User: How can a small helical binder cover exposed aromatic rings while also satisfying the charged and polar groups around them? That is the problem on this YdhG-like domain-containing protein from Actinomycetota.

Target: MTSAPNSSSASTSFSTVSKQRHGEMTDDMTVDEYLENAPEPHRTTLCQIRESLRNILPEATEGLSYGVPAFMIDGTPVAGYAYFKNHCGFYPHSGSVLASVADELADYDWAKGTLRFPIDAPLPHSLLARLVEARTKQMGT

Starting minibinder: QEEDVEKEIELLEDLIEKIENLLEEFENGEISADEISDKAFELLPVFEEMVDYWEKNGGKYSKEEIEELIKKIRKMLYEMMKEIRNQ

Advisor: Every structure and effect here comes from computational prediction, with no binding measured. The binder's helix 2 lies across the target's strands, with S37 at target F84 and Y91, F41 on V68, Y91 and H93, and D34 and D38 paired with R116. From helix 3, binder L77, Y78 and M81 gather around the target's loop residue Y66. Each trial is compared with the parent, the best design so far.

User: How would you characterise the impact of F47->N/E48->D on the bound state?

Advisor: It is predicted to be strongly destabilised, with no reliable pose. In the parent, F47 only grazes target Y66, while E48 hydrogen bonds to it. Losing a ring and shortening an acid happen together, so neither can be singled out.

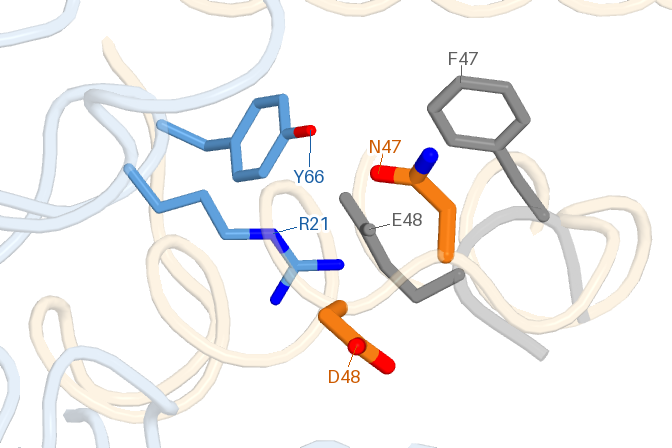
F47->N/E48->D overlaid on the parent's pose near target R21 and Y66, with old side chains gray, new ones orange and target residues blue. These views use one predicted model apiece and draw its polar contacts as dashes; the description keeps to bonds found in a majority of the models.

User: Is the E55->D/L77->E variant going to bind the target worse?

Advisor: Yes, far worse in the prediction, which finds no dependable pose. E55 has no steady target contact, whereas L77 rests on target Y66. A charge in that hydrophobic contact is the likelier cause, though this trial cannot separate the two.

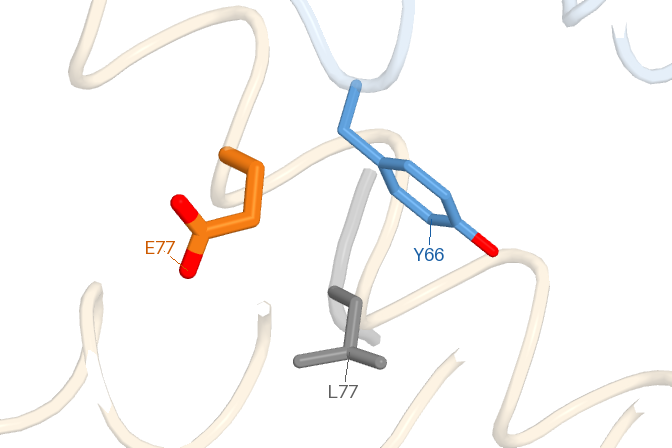
L77->E overlaid on the parent's pose beside target Y66.

User: Thinking about K82->H in helix 3. Worth it?

Advisor: Probably not; binding is predicted to fall. Neither side chain steadily touches the target. Elsewhere, binder D34 trades a hydrogen bond to target H87 for a backbone one with R116, and R85 leaves target M29, but the contacts give no clear explanation.

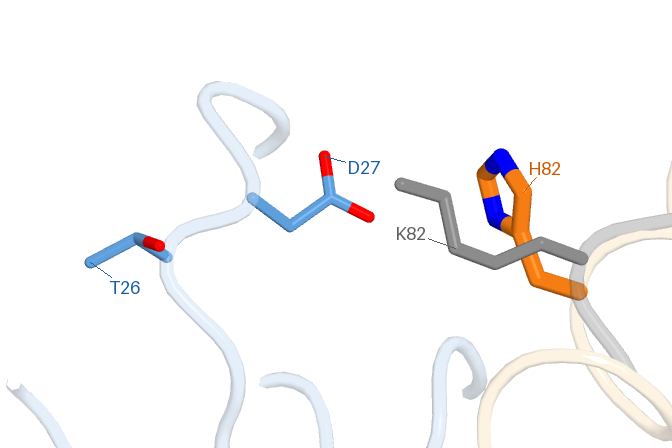
K82->H near target T26 and D27.

User: Label S37->E as gain, loss or neutral for binding.

Advisor: A large predicted gain. Serine touches target F84 and hydrogen bonds to Y91. Glutamate keeps both contacts, packs against Y91 and T114, hydrogen bonds to H87 and forms a salt bridge with R116. The pose shifts, and binder D34 gives up H87. The longer acid apparently reaches a cluster of hydrogen bond donors that serine cannot. This becomes the parent.

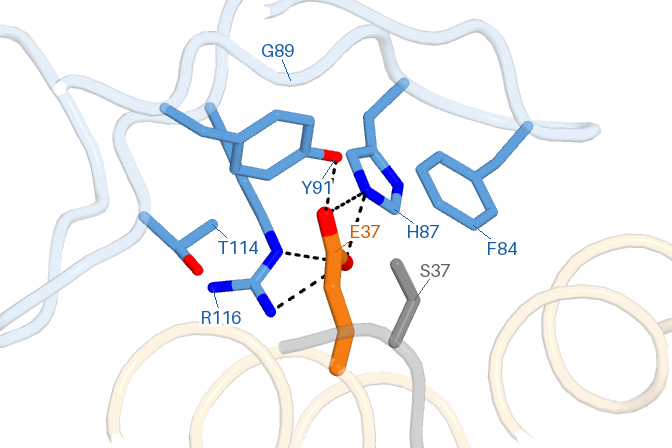
S37->E among target F84, H87, Y91, T114 and R116.

User: What does E37->Q do to the bound state?

Advisor: The prediction is strong destabilisation. Of glutamate's contacts, glutamine keeps only target F84, and in the shifted pose binder D34 also loses R116. The two side chains are nearly the same size, which suggests the negative charge holds this network together.

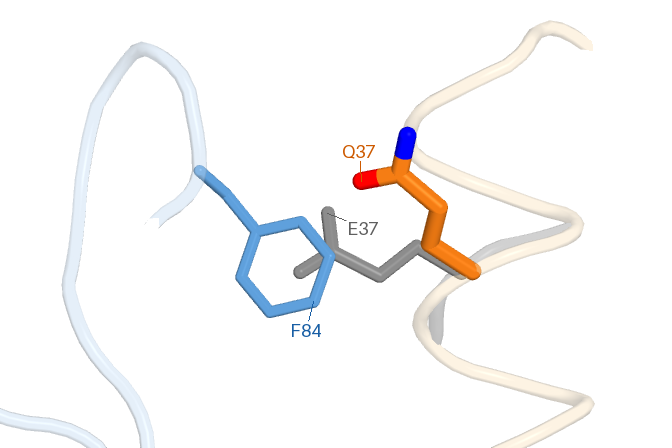
E37->Q beside target F84, with the parent laid onto the new pose.

User: Will E37->K bind worse?

Advisor: Yes, much worse by prediction, with no trustworthy pose. Lysine puts a positive charge where glutamate pairs with target R116, probably turning attraction into repulsion.

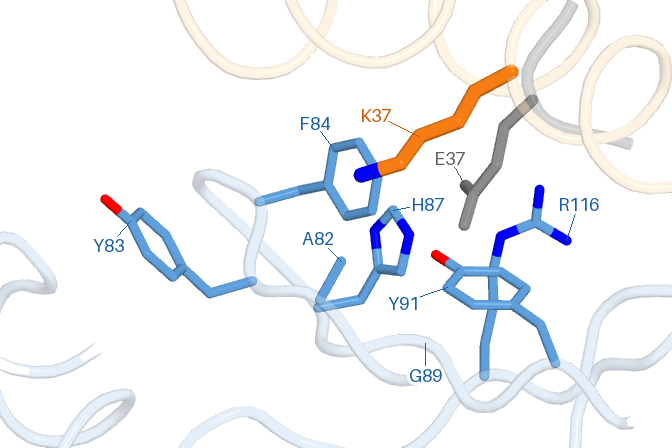
E37->K overlaid on the parent's pose near target H87, Y91 and R116.

User: Is E37->D/L44->F worth making?

Advisor: Probably not; a steep fall in binding is predicted, and no pose is convincing. Aspartate keeps the charge but may be too short to span target H87, Y91 and R116. Phenylalanine may also crowd target Y66, where L44 sits in the parent. Either could be responsible.

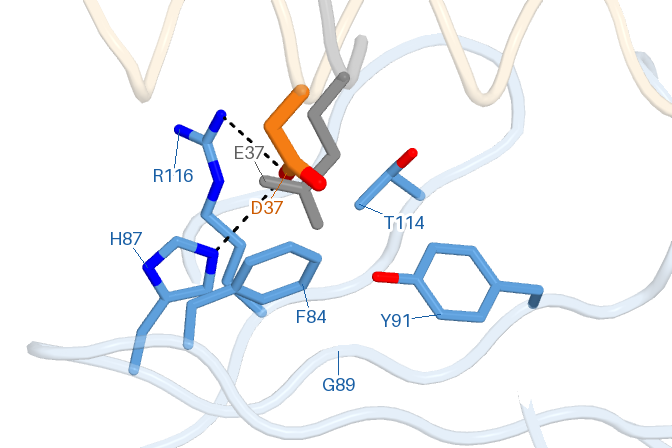
E37->D among target F84, H87, Y91 and R116.

User: Gain, loss or neutral for Y53->F/E55->D?

Advisor: A predicted gain. These helix 2 replacements remove a hydroxyl and shorten an acid, but neither position steadily contacts the target before or after. The contacts do not explain the result, and both are carried into the new parent. Tolerance of D55 here also points to L77->E as the earlier problem.

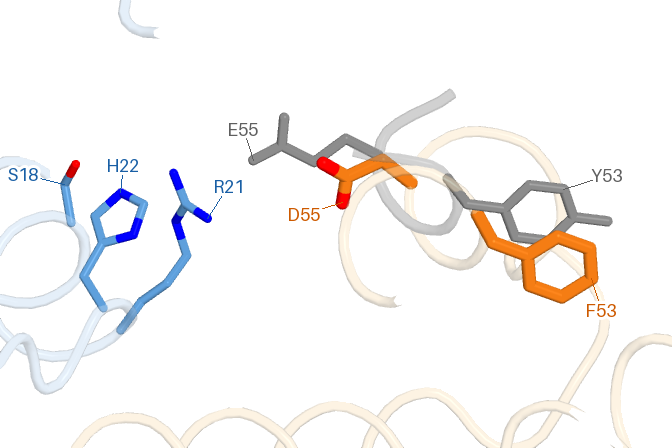
Y53->F/E55->D with target S18, R21 and H22.

User: How does D38->W affect the bound state?

Advisor: It is predicted to be destabilised. Aspartate touches target A111 and forms a salt bridge with R116. Tryptophan spreads over D109, W110, A111, T114 and R116, but the pose shifts and binder F41 leaves target V68. The extra surface seems a poor exchange for the charge pair.

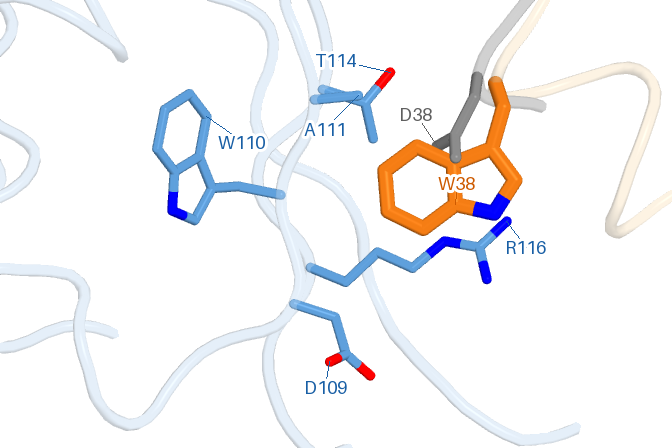
D38->W against target D109, W110, A111, T114 and R116.

User: Does E37->K/D38->E weaken binding?

Advisor: Yes, greatly, according to the prediction, and no pose is reliable. Both parent residues pair with target R116. Lysine at 37 is already very damaging alone, so this says little about the longer acid at 38, except that it offers no rescue.

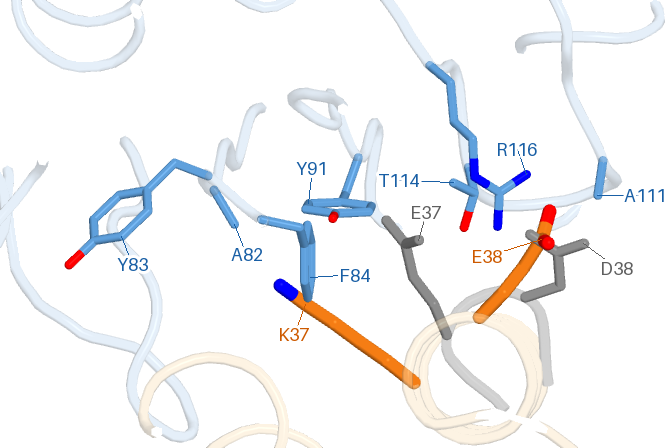
E37->K/D38->E overlaid on the parent's pose near target Y91, A111 and R116.

User: Would R85->K be worthwhile?

Advisor: Probably not; predicted binding drops sharply, leaving no dependable pose. Near the end of helix 3, arginine hydrogen bonds to the backbone of target G67. Lysine keeps the charge, so arginine's reach and broad, flat guanidinium group are probably what suit this loop.

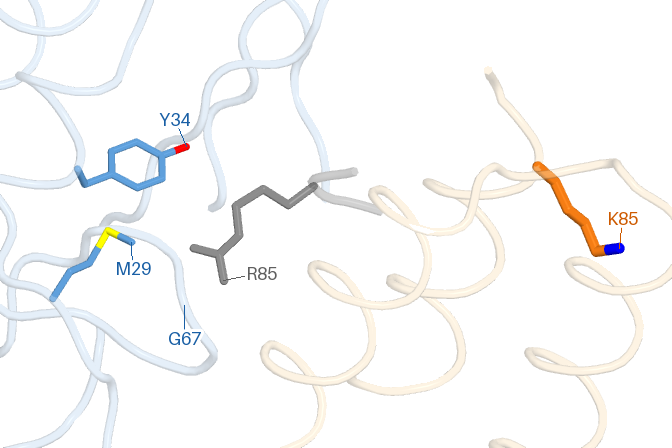
R85->K overlaid on the parent's pose near target M29, Y34 and G67.

User: How would you label I84->L?

Advisor: Neutral in the prediction. Both side chains lie against target F84, which seems to accept either hydrophobic shape. The parent keeps isoleucine.

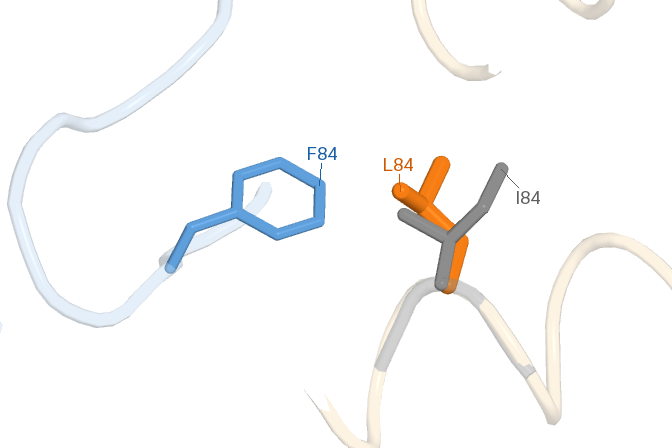
I84->L beside target F84.

User: What is the impact of E37->R/Y78->R on the bound state?

Advisor: It is predicted to be heavily destabilised, and the binder adopts a different pose. R37 retains only target F84, losing the polar network, while R78 touches target Y66 as tyrosine does. Charge reversal at 37 could account for this, but the effect at 78 is not isolated.

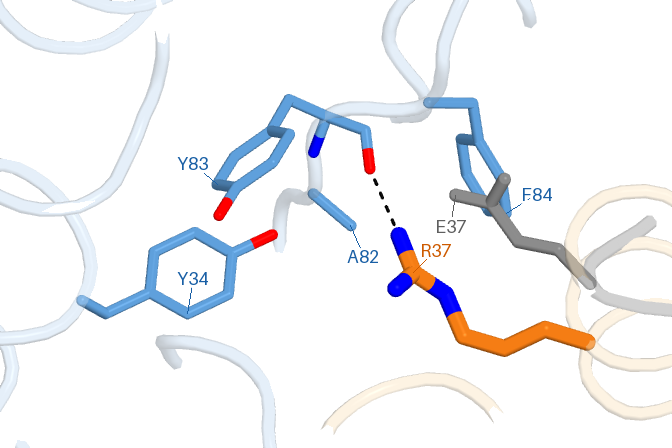
E37->R near target Y83 and F84, with the parent laid onto the new pose.

User: Is F41->W/M81->V going to bind worse?

Advisor: Yes, far worse is the prediction, with no credible pose. F41 fits against target V68 and Y91, and M81 against Y66. Tryptophan may be too bulky for the first spot, or valine too short for the second.

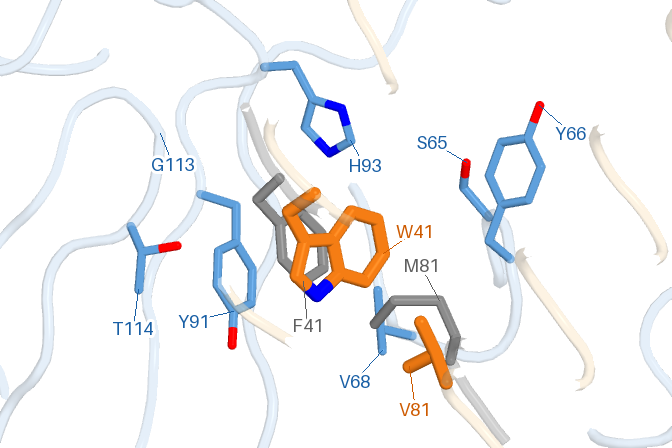
F41->W/M81->V overlaid on the parent's pose near target Y66, V68 and Y91.

User: Thinking about R74->Y in helix 3. Worth it?

Advisor: Not for binding; little change is expected. Both residues lean on target Y66, and tyrosine adds a hydrogen bond to its backbone. As the pose shifts, however, binder E48 swaps its bond to Y66 for one to H93, and F41 leaves target V68. These changes may cancel. The parent keeps arginine.

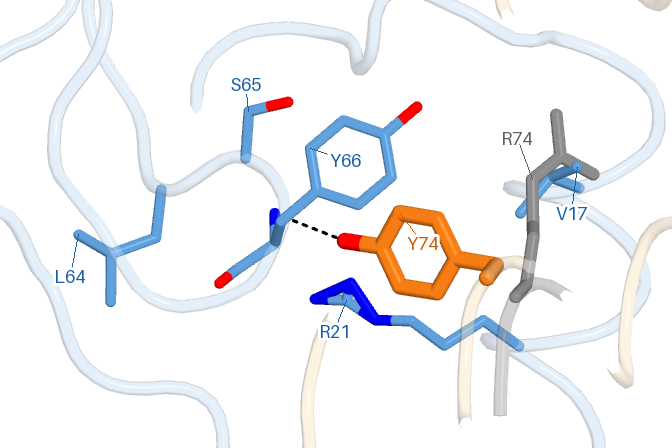
R74->Y near target R21 and Y66.

User: Is E37->K/L77->W a gain, a loss or neutral?

Advisor: A large predicted loss. In a shifted pose, K37 touches target F84 and bonds to the Y83 backbone in place of glutamate's network, and binder D34 loses contacts with R116. W77 keeps leucine's contact with target Y66, bonds to its backbone and reaches M25. Any benefit from tryptophan is probably masked by the charge reversal.

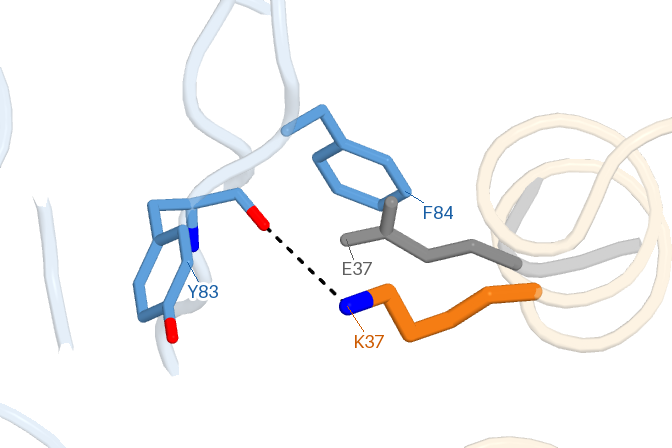
E37->K near target Y83 and F84, with the parent laid onto the new pose.

User: How would you characterise the bound state after E42->Q?

Advisor: Destabilised, the prediction says. Glutamine still touches target K112 but cannot keep glutamate's salt bridge. The pose shifts, and binder D38 exchanges its R116 salt bridge for backbone hydrogen bonds along target K112 to T114. These apparently do not make up for the lost charge pairs.

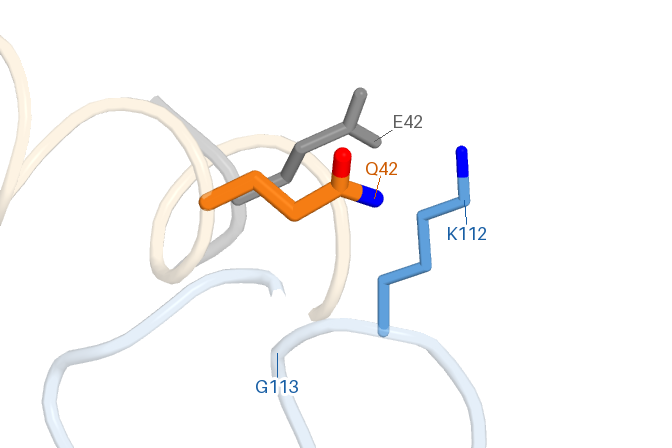
E42->Q beside target K112 and G113.

User: Will E48->N bind the target worse?

Advisor: No, it is predicted to bind better. Glutamate hydrogen bonds to target Y66, whereas the shorter, neutral asparagine sits against H22 and bonds to it. The pose shifts: binder V51 meets target R21, D52 bonds to H22 and L44 reaches H93, although R85 loses its bond to G67. Engaging the loop around R21 and H22 plausibly supplies the gain. This replacement is kept.

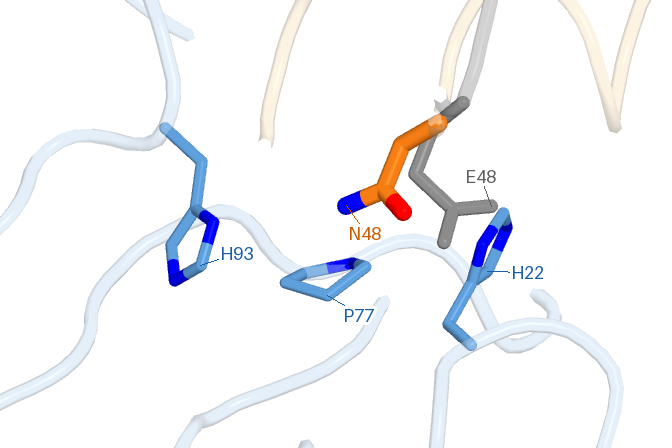
E48->N near target H22, P77 and H93, with the parent laid onto the new pose.

User: Which design comes out best, and what does this target want?

Advisor: The best carries S37->E/E48->N/Y53->F/E55->D. It is predicted to bind far better than the start, with a confidently modelled interface.

Final binder: QEEDVEKEIELLEDLIEKIENLLEEFENGEISADEIEDKAFELLPVFNEMVDFWDKNGGKYSKEEIEELIKKIRKMLYEMMKEIRNQ

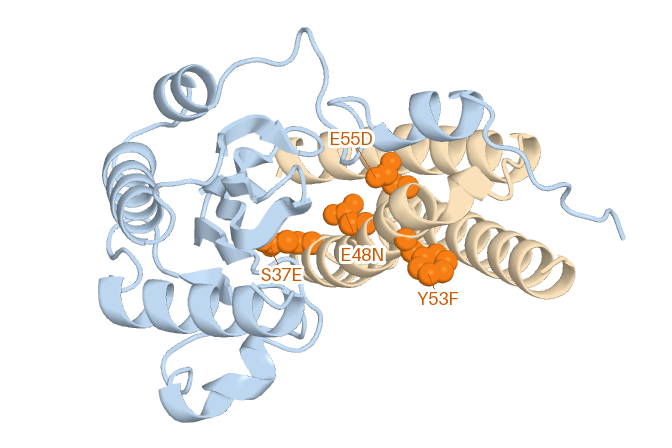
The final complex, with the target pale blue, the binder pale orange and side chains that differ from the start as orange spheres.

Above all, the predictions favor glutamate at binder position 37, with the charge and reach to join target H87, Y91 and R116. They also favor acids at 38 and 42, facing target R116 and K112, asparagine at 48 against H22, and arginine at 85, which now bonds to the target's Y66 backbone.

Binder F41 covers target V68 and Y91, while L44, L77, Y78 and M81 surround Y66. Keeping these aromatic and hydrophobic side chains looks prudent, though they are only changed in paired replacements. Position 84 accepts isoleucine or leucine, and 74 arginine or tyrosine. F53 and D55 help as a pair, for unclear reasons.

The predictions argue against a neutral or positive residue at 37, tryptophan at 38, glutamine at 42, histidine at 82, lysine at 85 and probably an acid at 77.